A methionine, followed in sequence by alanine and glutamate, marked the site on the target, a BMC domain-containing protein from a Myxococcales bacterium. Nearby lay a helix bearing both alanines and acidic residues, and a leucine-rich strand. The binder was a 123-residue nanobody. All structures and binding effects described here were predicted by computation, and none was measured.

Target sequence: MAEDAPALAALEIGSIARGVSVVDALVKRAEVRLLRSDPVSPGKLLLVFVGGEAEVFESLAAAEEVAGTELLDRLLLPFVHREVVAALDGVDRPPVNDALGILEMKTATATILAADAALKMAEVHLVALHLARGIGGKGYIVFTGTHDSVEASLEAGDAAVAPELRAGYELIARPHPDLDWALGRL

Starting nanobody: QVQLVESGGGLVQAGGSLRLSCTASGRTPSIVITAWFRQAPGKERDRVSAITWSRGTTWYHDSVKGRFTISRDNAKNTVYLQMNSLKPEDTAVYYCAADPNDAFGTGTGYDYWGQGTQVTVSS

Predicted starting complex, target first:
Amino acid sequence: MAEDAPALAALEIGSIARGVSVVDALVKRAEVRLLRSDPVSPGKLLLVFVGGEAEVFESLAAAEEVAGTELLDRLLLPFVHREVVAALDGVDRPPVNDALGILEMKTATATILAADAALKMAEVHLVALHLARGIGGKGYIVFTGTHDSVEASLEAGDAAVAPELRAGYELIARPHPDLDWALGRL
Amino acid sequence: QVQLVESGGGLVQAGGSLRLSCTASGRTPSIVITAWFRQAPGKERDRVSAITWSRGTTWYHDSVKGRFTISRDNAKNTVYLQMNSLKPEDTAVYYCAADPNDAFGTGTGYDYWGQGTQVTVSS
């Protein structure tokens, strides 16, 4: 209502070579901003981009056409929570206070979907958003808030994703201050 | 593409009750979360309560816990907010909003907002 949030699209492409052609097509079709163009395990290219609704829709359509049979997964969020974009831009949130939620998914696109839903469910803030790199193609999010808010957001994020793509979640109440060092290495 | 229509607002004495309804109509994408927000004059819009459609998980802001209950009727595409033990501080315009995660269209997330319904609690 008061602010437009950007649209976000993500794709996972099964071929790096085809993935490069997909990138070329999507940046040519419309004005979008790439947030990720990462080779990740197991041998796929993760693409994430943002922009206005029409631009993201058009570039995603071009990307899907070029990806063809190499398209493993895709996501379109016409109104993504701004903390998701901030995390992908490398702007991290301050450390934990009352409770932590850790939510893990089997793919990067599922992780982004879960993060968006968790952030929209309750008053929580992202501490970390990690997509696929070095963890076998999985992703995870870490967020903080009051115990009840974290609990609700974990449930909402997990429920937003198809059951076969869920990898579990944990709630940590009143985390020890030394945990912050470990979270910083994630 | 989706329209949300709130009803049930009005004037009530402190300690009274109201039930708000939010009905979705039109071509309905998968809705993941429906939430109630409120905005008092001169204040920012605040999230009051939310519910997931799949599992019915609920969340309440601390200021309404124990007094308000959010629920859903999937067959009617309707979400309710039962507001009990109302206080003058609850006076606000109440909005429902929906977050369709798999909507593939021209909207935005929490893209679907109702026009709002006034709740006034007199002391």

Residues were numbered sequentially along each chain, without an antibody scheme. In the starting model, the binder's CDR1 and CDR2 loops gathered around target M121 and the helix carrying E155, while CDR3 reached target R74, F79 and K120. Each mutant of the binder was compared with the reference, meaning the best design up to that point.

The first mutant combined I33->V in CDR1 with F104->L in CDR3. I33 had rested against target A117 and M121, and F104 against target R74. The pair appeared to leave predicted affinity lower and was dropped. No reliable binding pose emerged. Both replacements were smaller and may have reduced hydrophobic contact, but their effects could not be separated.

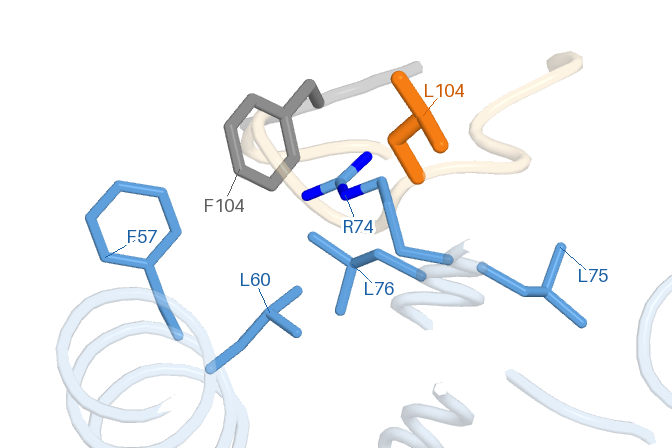
F104->L near target R74, L75 and L76, laid onto the earlier pose, with the old side chain gray, the new one orange and target residues blue. Throughout, dashed lines are the polar contacts of just the one model drawn; the text follows the consensus of the predictions, so the two can differ.

R55->L altered a CDR2 arginine that formed salt bridges with target E155 and D158, touched A159 and lay near the like-charged R166. The predicted effect was weaker binding, and the reference was retained. The mutant could not be placed with confidence. Leucine, which offers no polar group, was probably a poor neighbor for the acidic patch.

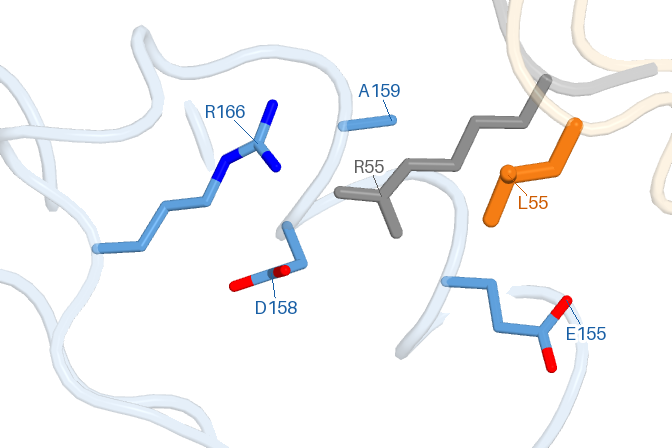
R55->L with target E155, D158, A159 and R166.

R55->K changed the same arginine, together with D111->F at a CDR3 aspartate that lay against target F79. The prediction classed this mutant as affinity-enhancing, and it became the reference. Neither new side chain held a steady target contact in this model, and framework W113 lost touch with target M1, so the contacts did not explain the gain.

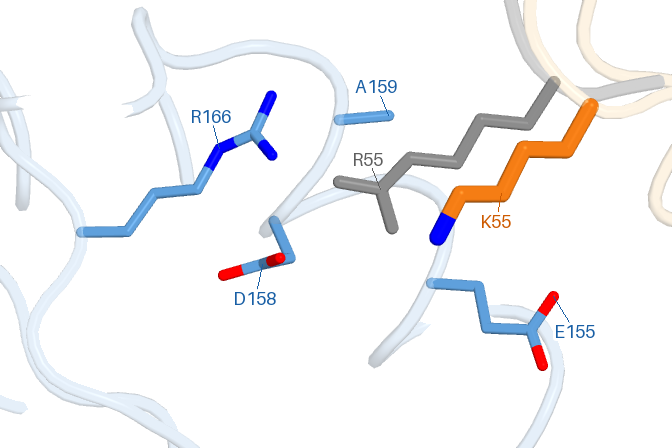
R55->K with target E155, D158, A159 and R166.

G105->R replaced a CDR3 glycine that had no persistent target contact. The predicted outcome was a loss of affinity, and the glycine was kept. The arginine did reach target L75. Placing a charge against a leucine, or restricting a flexible loop, may have cost more than the contact returned.

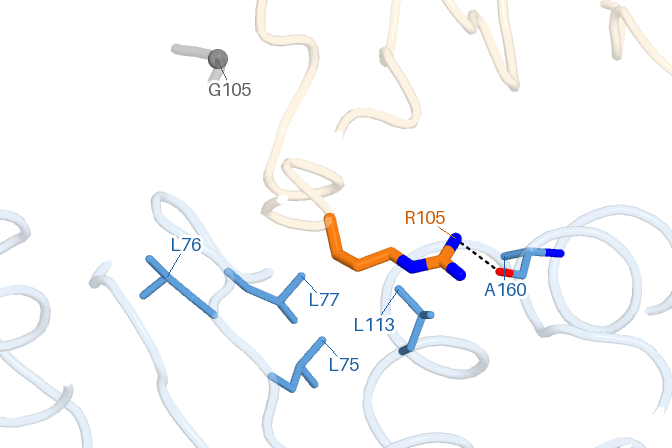
G105->R near target L75, L76, L77 and L113, with the old binder laid onto the new pose.

I33->T was paired with T58->I. I33 contacted target A117, M121 and A156, whereas T58 in CDR2 only grazed M121 and A152. Against the reference, the computed result was strongly negative for binding, and the mutant was discarded. It gave no dependable pose. A small polar residue plausibly suited the nonpolar surroundings of position 33 poorly, although T58->I could also have been responsible.

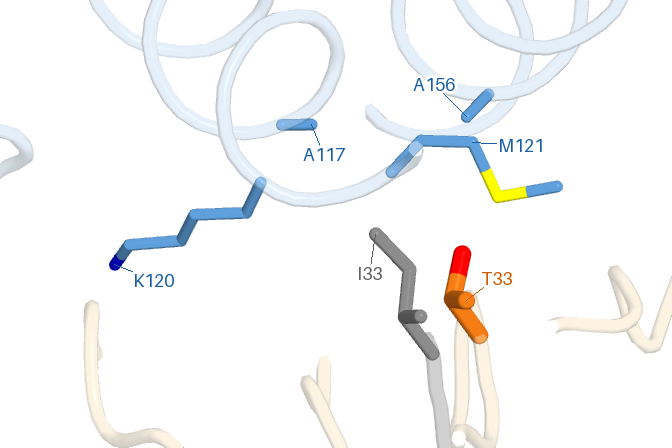
I33->T with target A117, K120, M121 and A156.

The next mutant carried S54->R and D99->L. S54 in CDR2 had brushed target A159, and D99 in CDR3 sat near the like-charged target D116. The modelling pointed to a large gain for binding, and both substitutions entered the reference. R54 formed salt bridges with target E155 and D158 and lay against A159, despite the nearby R166. L99 met target A117 and removed the clash of charges. Elsewhere, binder V32 and Y110 gained packing contacts, while T57 lost its hydrogen bond to target E155. Better charge matching at either position could have produced the gain.

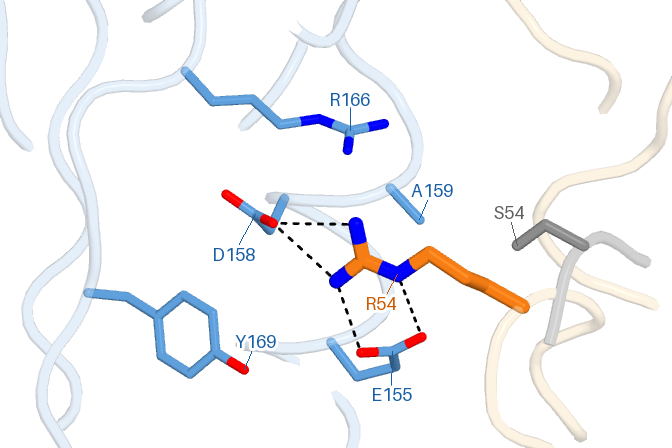
S54->R with target E155, D158, A159 and R166.

T57->S was tested with G107->P. T57 in CDR2 leaned on target A152 and E155, and G107 in CDR3 skimmed target L76, L77 and P78. Predicted affinity seemed to stay about where it was, and the reference stood. Binder S57 and T52 each gained a hydrogen bond to target E155, and the proline settled against target P78. These added contacts brought no evident net benefit.

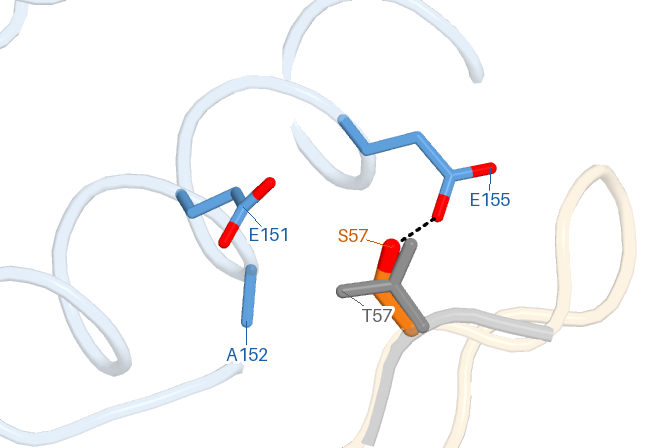
T57->S with target E151, A152 and E155.

G107->D changed that lightly touching glycine alone. Binding was expected to be neither clearly stronger nor weaker, so the substitution was not adopted. The aspartate made only marginal contact with target P78, suggesting that its charge remained largely outside the interface.

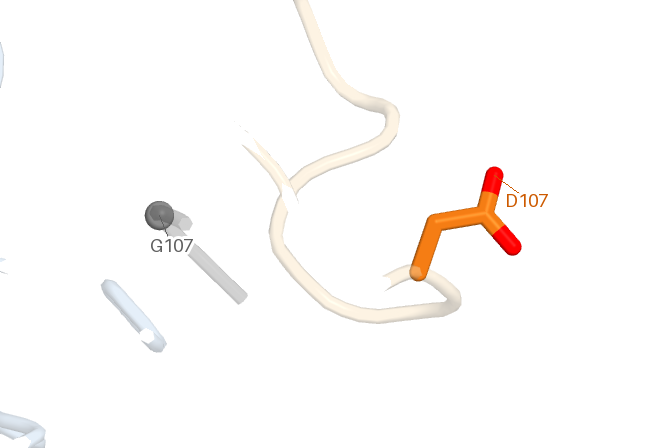
G107->D, with the old binder laid onto the new pose and no target residue close enough to draw.

K55->E reversed the charge of a residue that, in the current reference, touched target E155 and hydrogen-bonded to it through the backbone. The mutant was computed to be affinity-preserving, and lysine was retained. Glutamate kept both interactions despite approaching a like charge. A backbone bond needs no particular side chain, and with R54 now engaging the acidic patch, a positive charge at 55 was apparently dispensable.

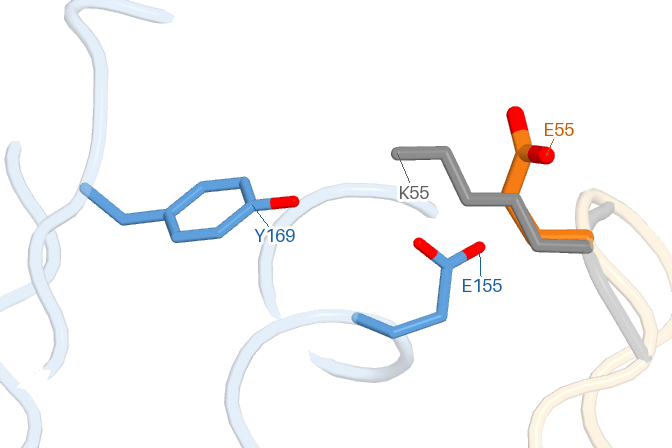
K55->E with target E155 and Y169.

N101->T and Y110->N both fell in CDR3. N101 had slight contact with target A159 and A160, and Y110 rested on target F79. The prediction was for essentially no change in affinity, and neither was kept. T101 remained peripheral. N110 touched target P78 and F79 and hydrogen-bonded to the F79 backbone, while binder K55 gained a salt bridge with target E155. These polar contacts may have offset the loss of the aromatic ring.

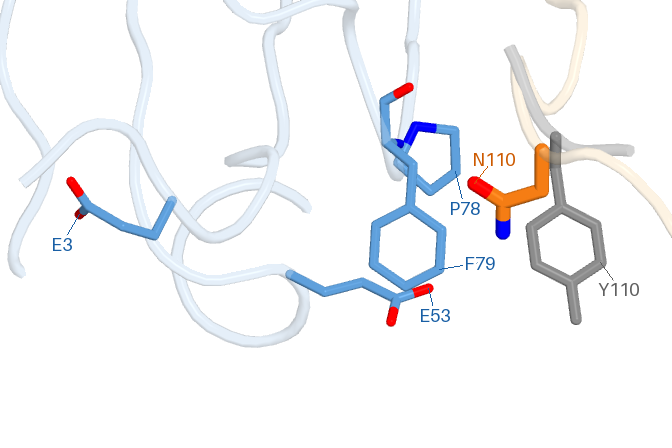
Y110->N with target P78 and F79.

G107->M placed a long hydrophobic residue at the glycine bordering target L76, L77 and P78. The computed comparison was flat for binding, leaving the reference unchanged. Methionine found no lasting contact. Together with the proline and aspartate results, this suggested that side chains at 107 had little to engage in this loop arrangement.

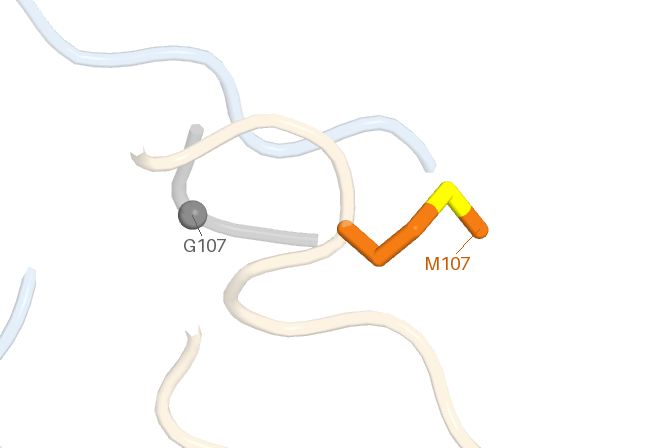
G107->M, with the old binder laid onto the new pose and no target residue within drawing range.

V32->D was combined with R54->Y. V32 in CDR1 covered target A156, A159 and A160, and R54 paired with target E155 and D158. The models indicated a large loss for binding, and the mutant was rejected. Both new residues barely reached the helix, the R54 salt bridges vanished, and binder T52 and K55 lost interactions with target E155. New contacts from binder T57, W59 and G107 did not compensate. The lost charge pairing and the carboxylate facing alanines were both plausible causes.

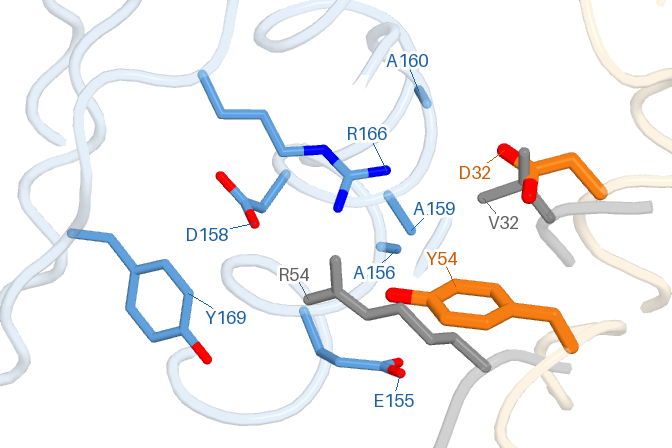
R54->Y and V32->D with target E155, A156, D158, A159 and A160.

T52->K accompanied F111->Y. T52 in CDR2 sat among target M121, E155 and A156, and F111 by now lay against target K120. The pair appeared to leave predicted affinity far lower and was not carried forward. No trustworthy pose was obtained. Lysine may have been too long for the space at 52, even with a glutamate nearby, though an effect of the tyrosine hydroxyl was not excluded.

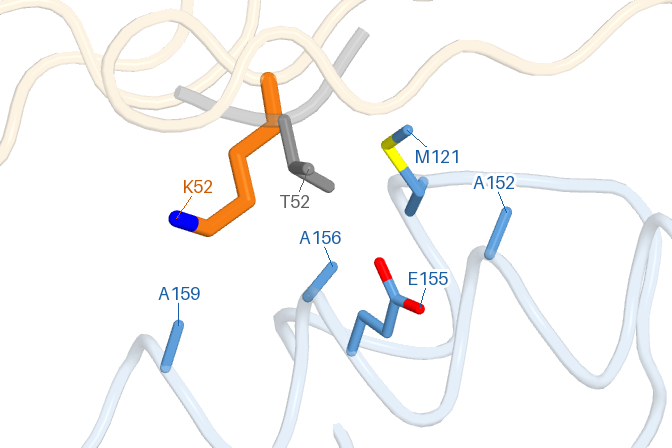
T52->K with target M121, A152, E155 and A156.

G109->W replaced a CDR3 glycine whose backbone hydrogen-bonded to target K120. The expected effect was stronger binding, and this mutant became the reference. Tryptophan contacted target L77, L113 and A160. Binder residues 107 and 109 formed backbone-to-backbone hydrogen bonds with target L76, and binder T106 and G107 bonded to target R74, while binder V32 lost contact with target A156. The large ring probably filled a hydrophobic patch and helped align CDR3 along the strand.

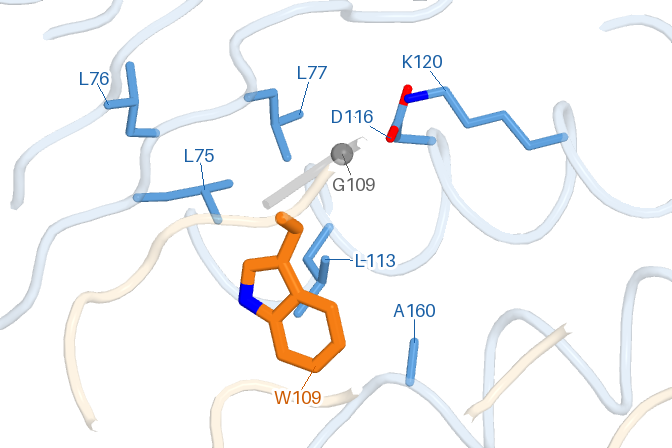
G109->W with target L75, L76, L77, L113, K120 and A160.

I33->L and A50->S altered two residues touching target M121, with I33 also reaching target A117 and A156. The mutant was predicted to be affinity-enhancing and replaced the reference. L33 kept only the M121 contact, whereas S50 in CDR2 stayed against M121 and added a hydrogen bond to its backbone. Binder R54 and W109 lost packing against target D158 and A160, respectively. The new hydrogen bond offered a plausible explanation, but neither substitution was tested alone.

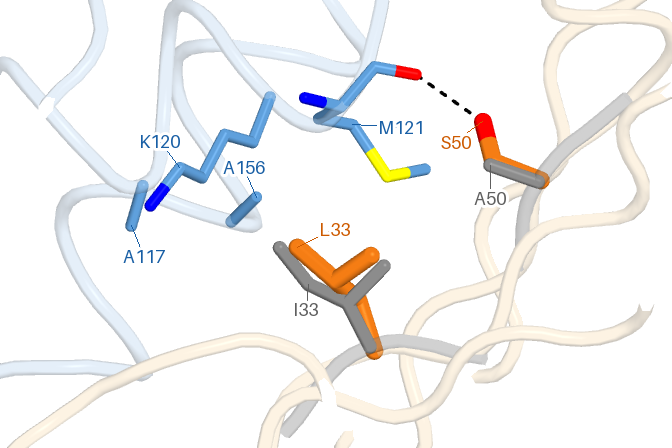
I33->L and A50->S with target A117, K120, M121 and A156.

S50->W was introduced with T57->V. S50 was bonded to the backbone of target M121, and T57 touched target A152 and E155. The predicted outcome was a large loss of affinity, so both original residues stayed. The complex could not be modelled confidently. Tryptophan removed the serine hydroxyl and probably crowded M121, while valine removed a polar group beside E155.

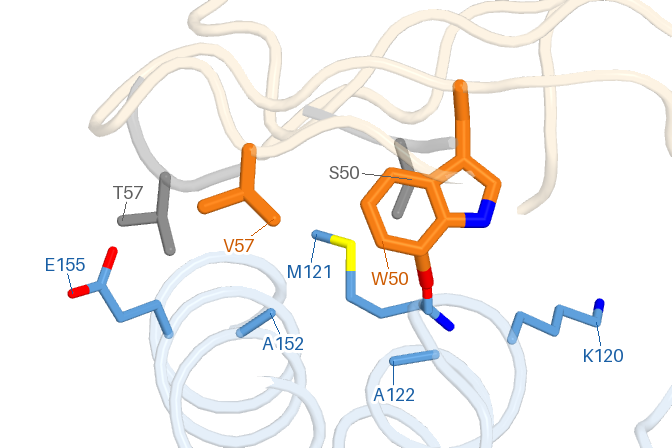
S50->W and T57->V with target K120, M121, A122, A152 and E155.

R54->S and F111->D restored two starting residues. R54 had been salt-bridged to target E155 and D158, and F111 had rested on target K120. Relative to the reference, the computed result was negative for binding, and the reversions were not kept. Binder S54 and T52 hydrogen-bonded to target E155. D111 touched target F79 and paired with K120, but also approached the like-charged D116. Framework R47 lost its hold on target M121 and A122. The new polar contacts apparently could not make up for those lost.

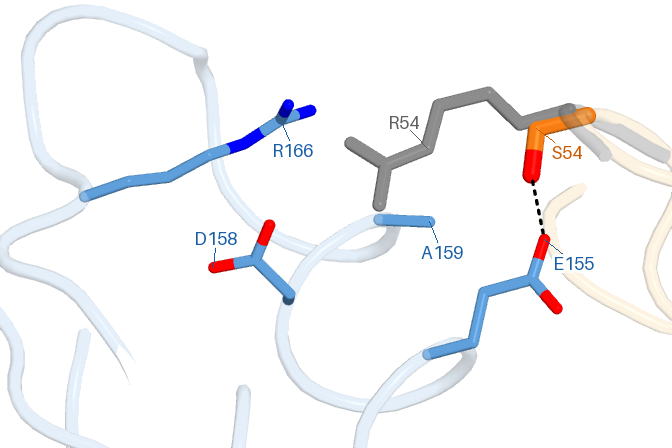
R54->S with target E155, D158, A159 and R166.

T57->S was also combined with A103->G. T57 lay against target A152 and E155, while A103 in CDR3 had no stable target contact. The prediction amounted to a loss for binding, and the reference was retained. Binder S57 and T52 again hydrogen-bonded to target E155, S57 no longer met A152, and G103 made no steady contact. Because the earlier mutant containing T57->S had been neutral, added CDR3 flexibility was a possible cause, although the reference had also changed in between.

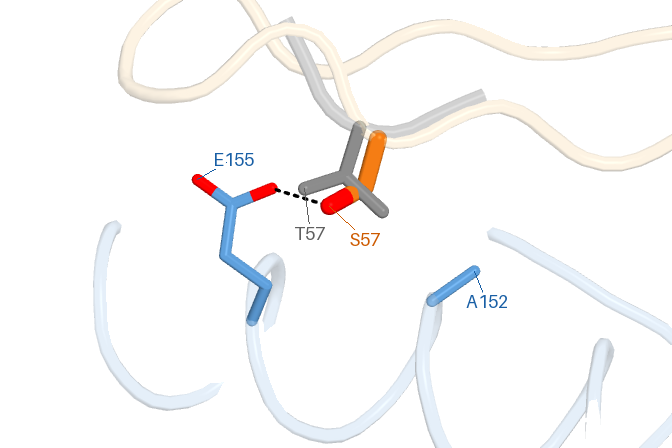
T57->S with target A152 and E155.

The best design overall carried I33->L, A50->S, S54->R, R55->K, D99->L, G109->W and D111->F. It was predicted to bind far better than the starting nanobody, with a confidently modelled interface.

Final nanobody: QVQLVESGGGLVQAGGSLRLSCTASGRTPSIVLTAWFRQAPGKERDRVSSITWRKGTTWYHDSVKGRFTISRDNAKNTVYLQMNSLKPEDTAVYYCAALPNDAFGTGTWYFYWGQGTQVTVSS

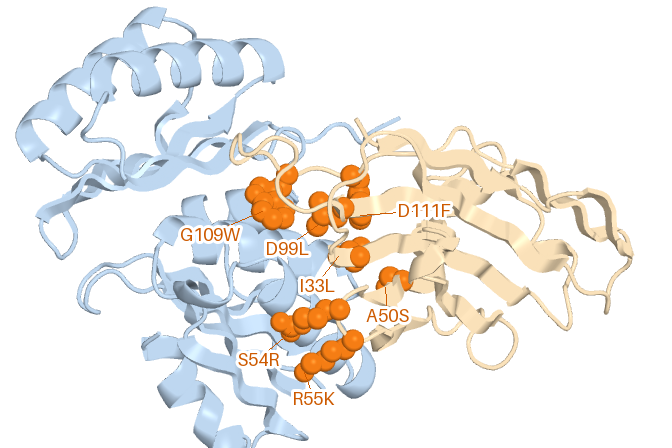
The final complex, with the target pale blue, the binder pale orange and side chains that differ from the start shown as orange spheres.

The predictions favored a close fit around target M121, with leucine at binder position 33 and small hydroxyl-bearing residues at 50 and 52. Binder R47 hydrogen-bonded to the neighboring target backbone, and binder W59 and K65 engaged target S149 and D148, though these three were never varied. On the acidic helix, the models favored arginine at binder 54 for target E155 and D158, and a nonpolar residue at 32 for the alanines. Position 55 accepted a long residue of either charge once R54 was present.

In CDR3, the clearest single predicted gain came from tryptophan at 109, which ended against target L75 and L113 with the loop backbone bonded to L76. Hydrophobic residues at binder 99 and 111 were favored over aspartates near target D116, whereas 107 and 110 were tolerant when tested. The predictions argued against leucine at binder 55 and arginine at 105. Less certainly, since these substitutions came in pairs, they also disfavored bulk at 50 or 52, smaller residues at 33, an acid at 32 and removal of the positive charge at 54.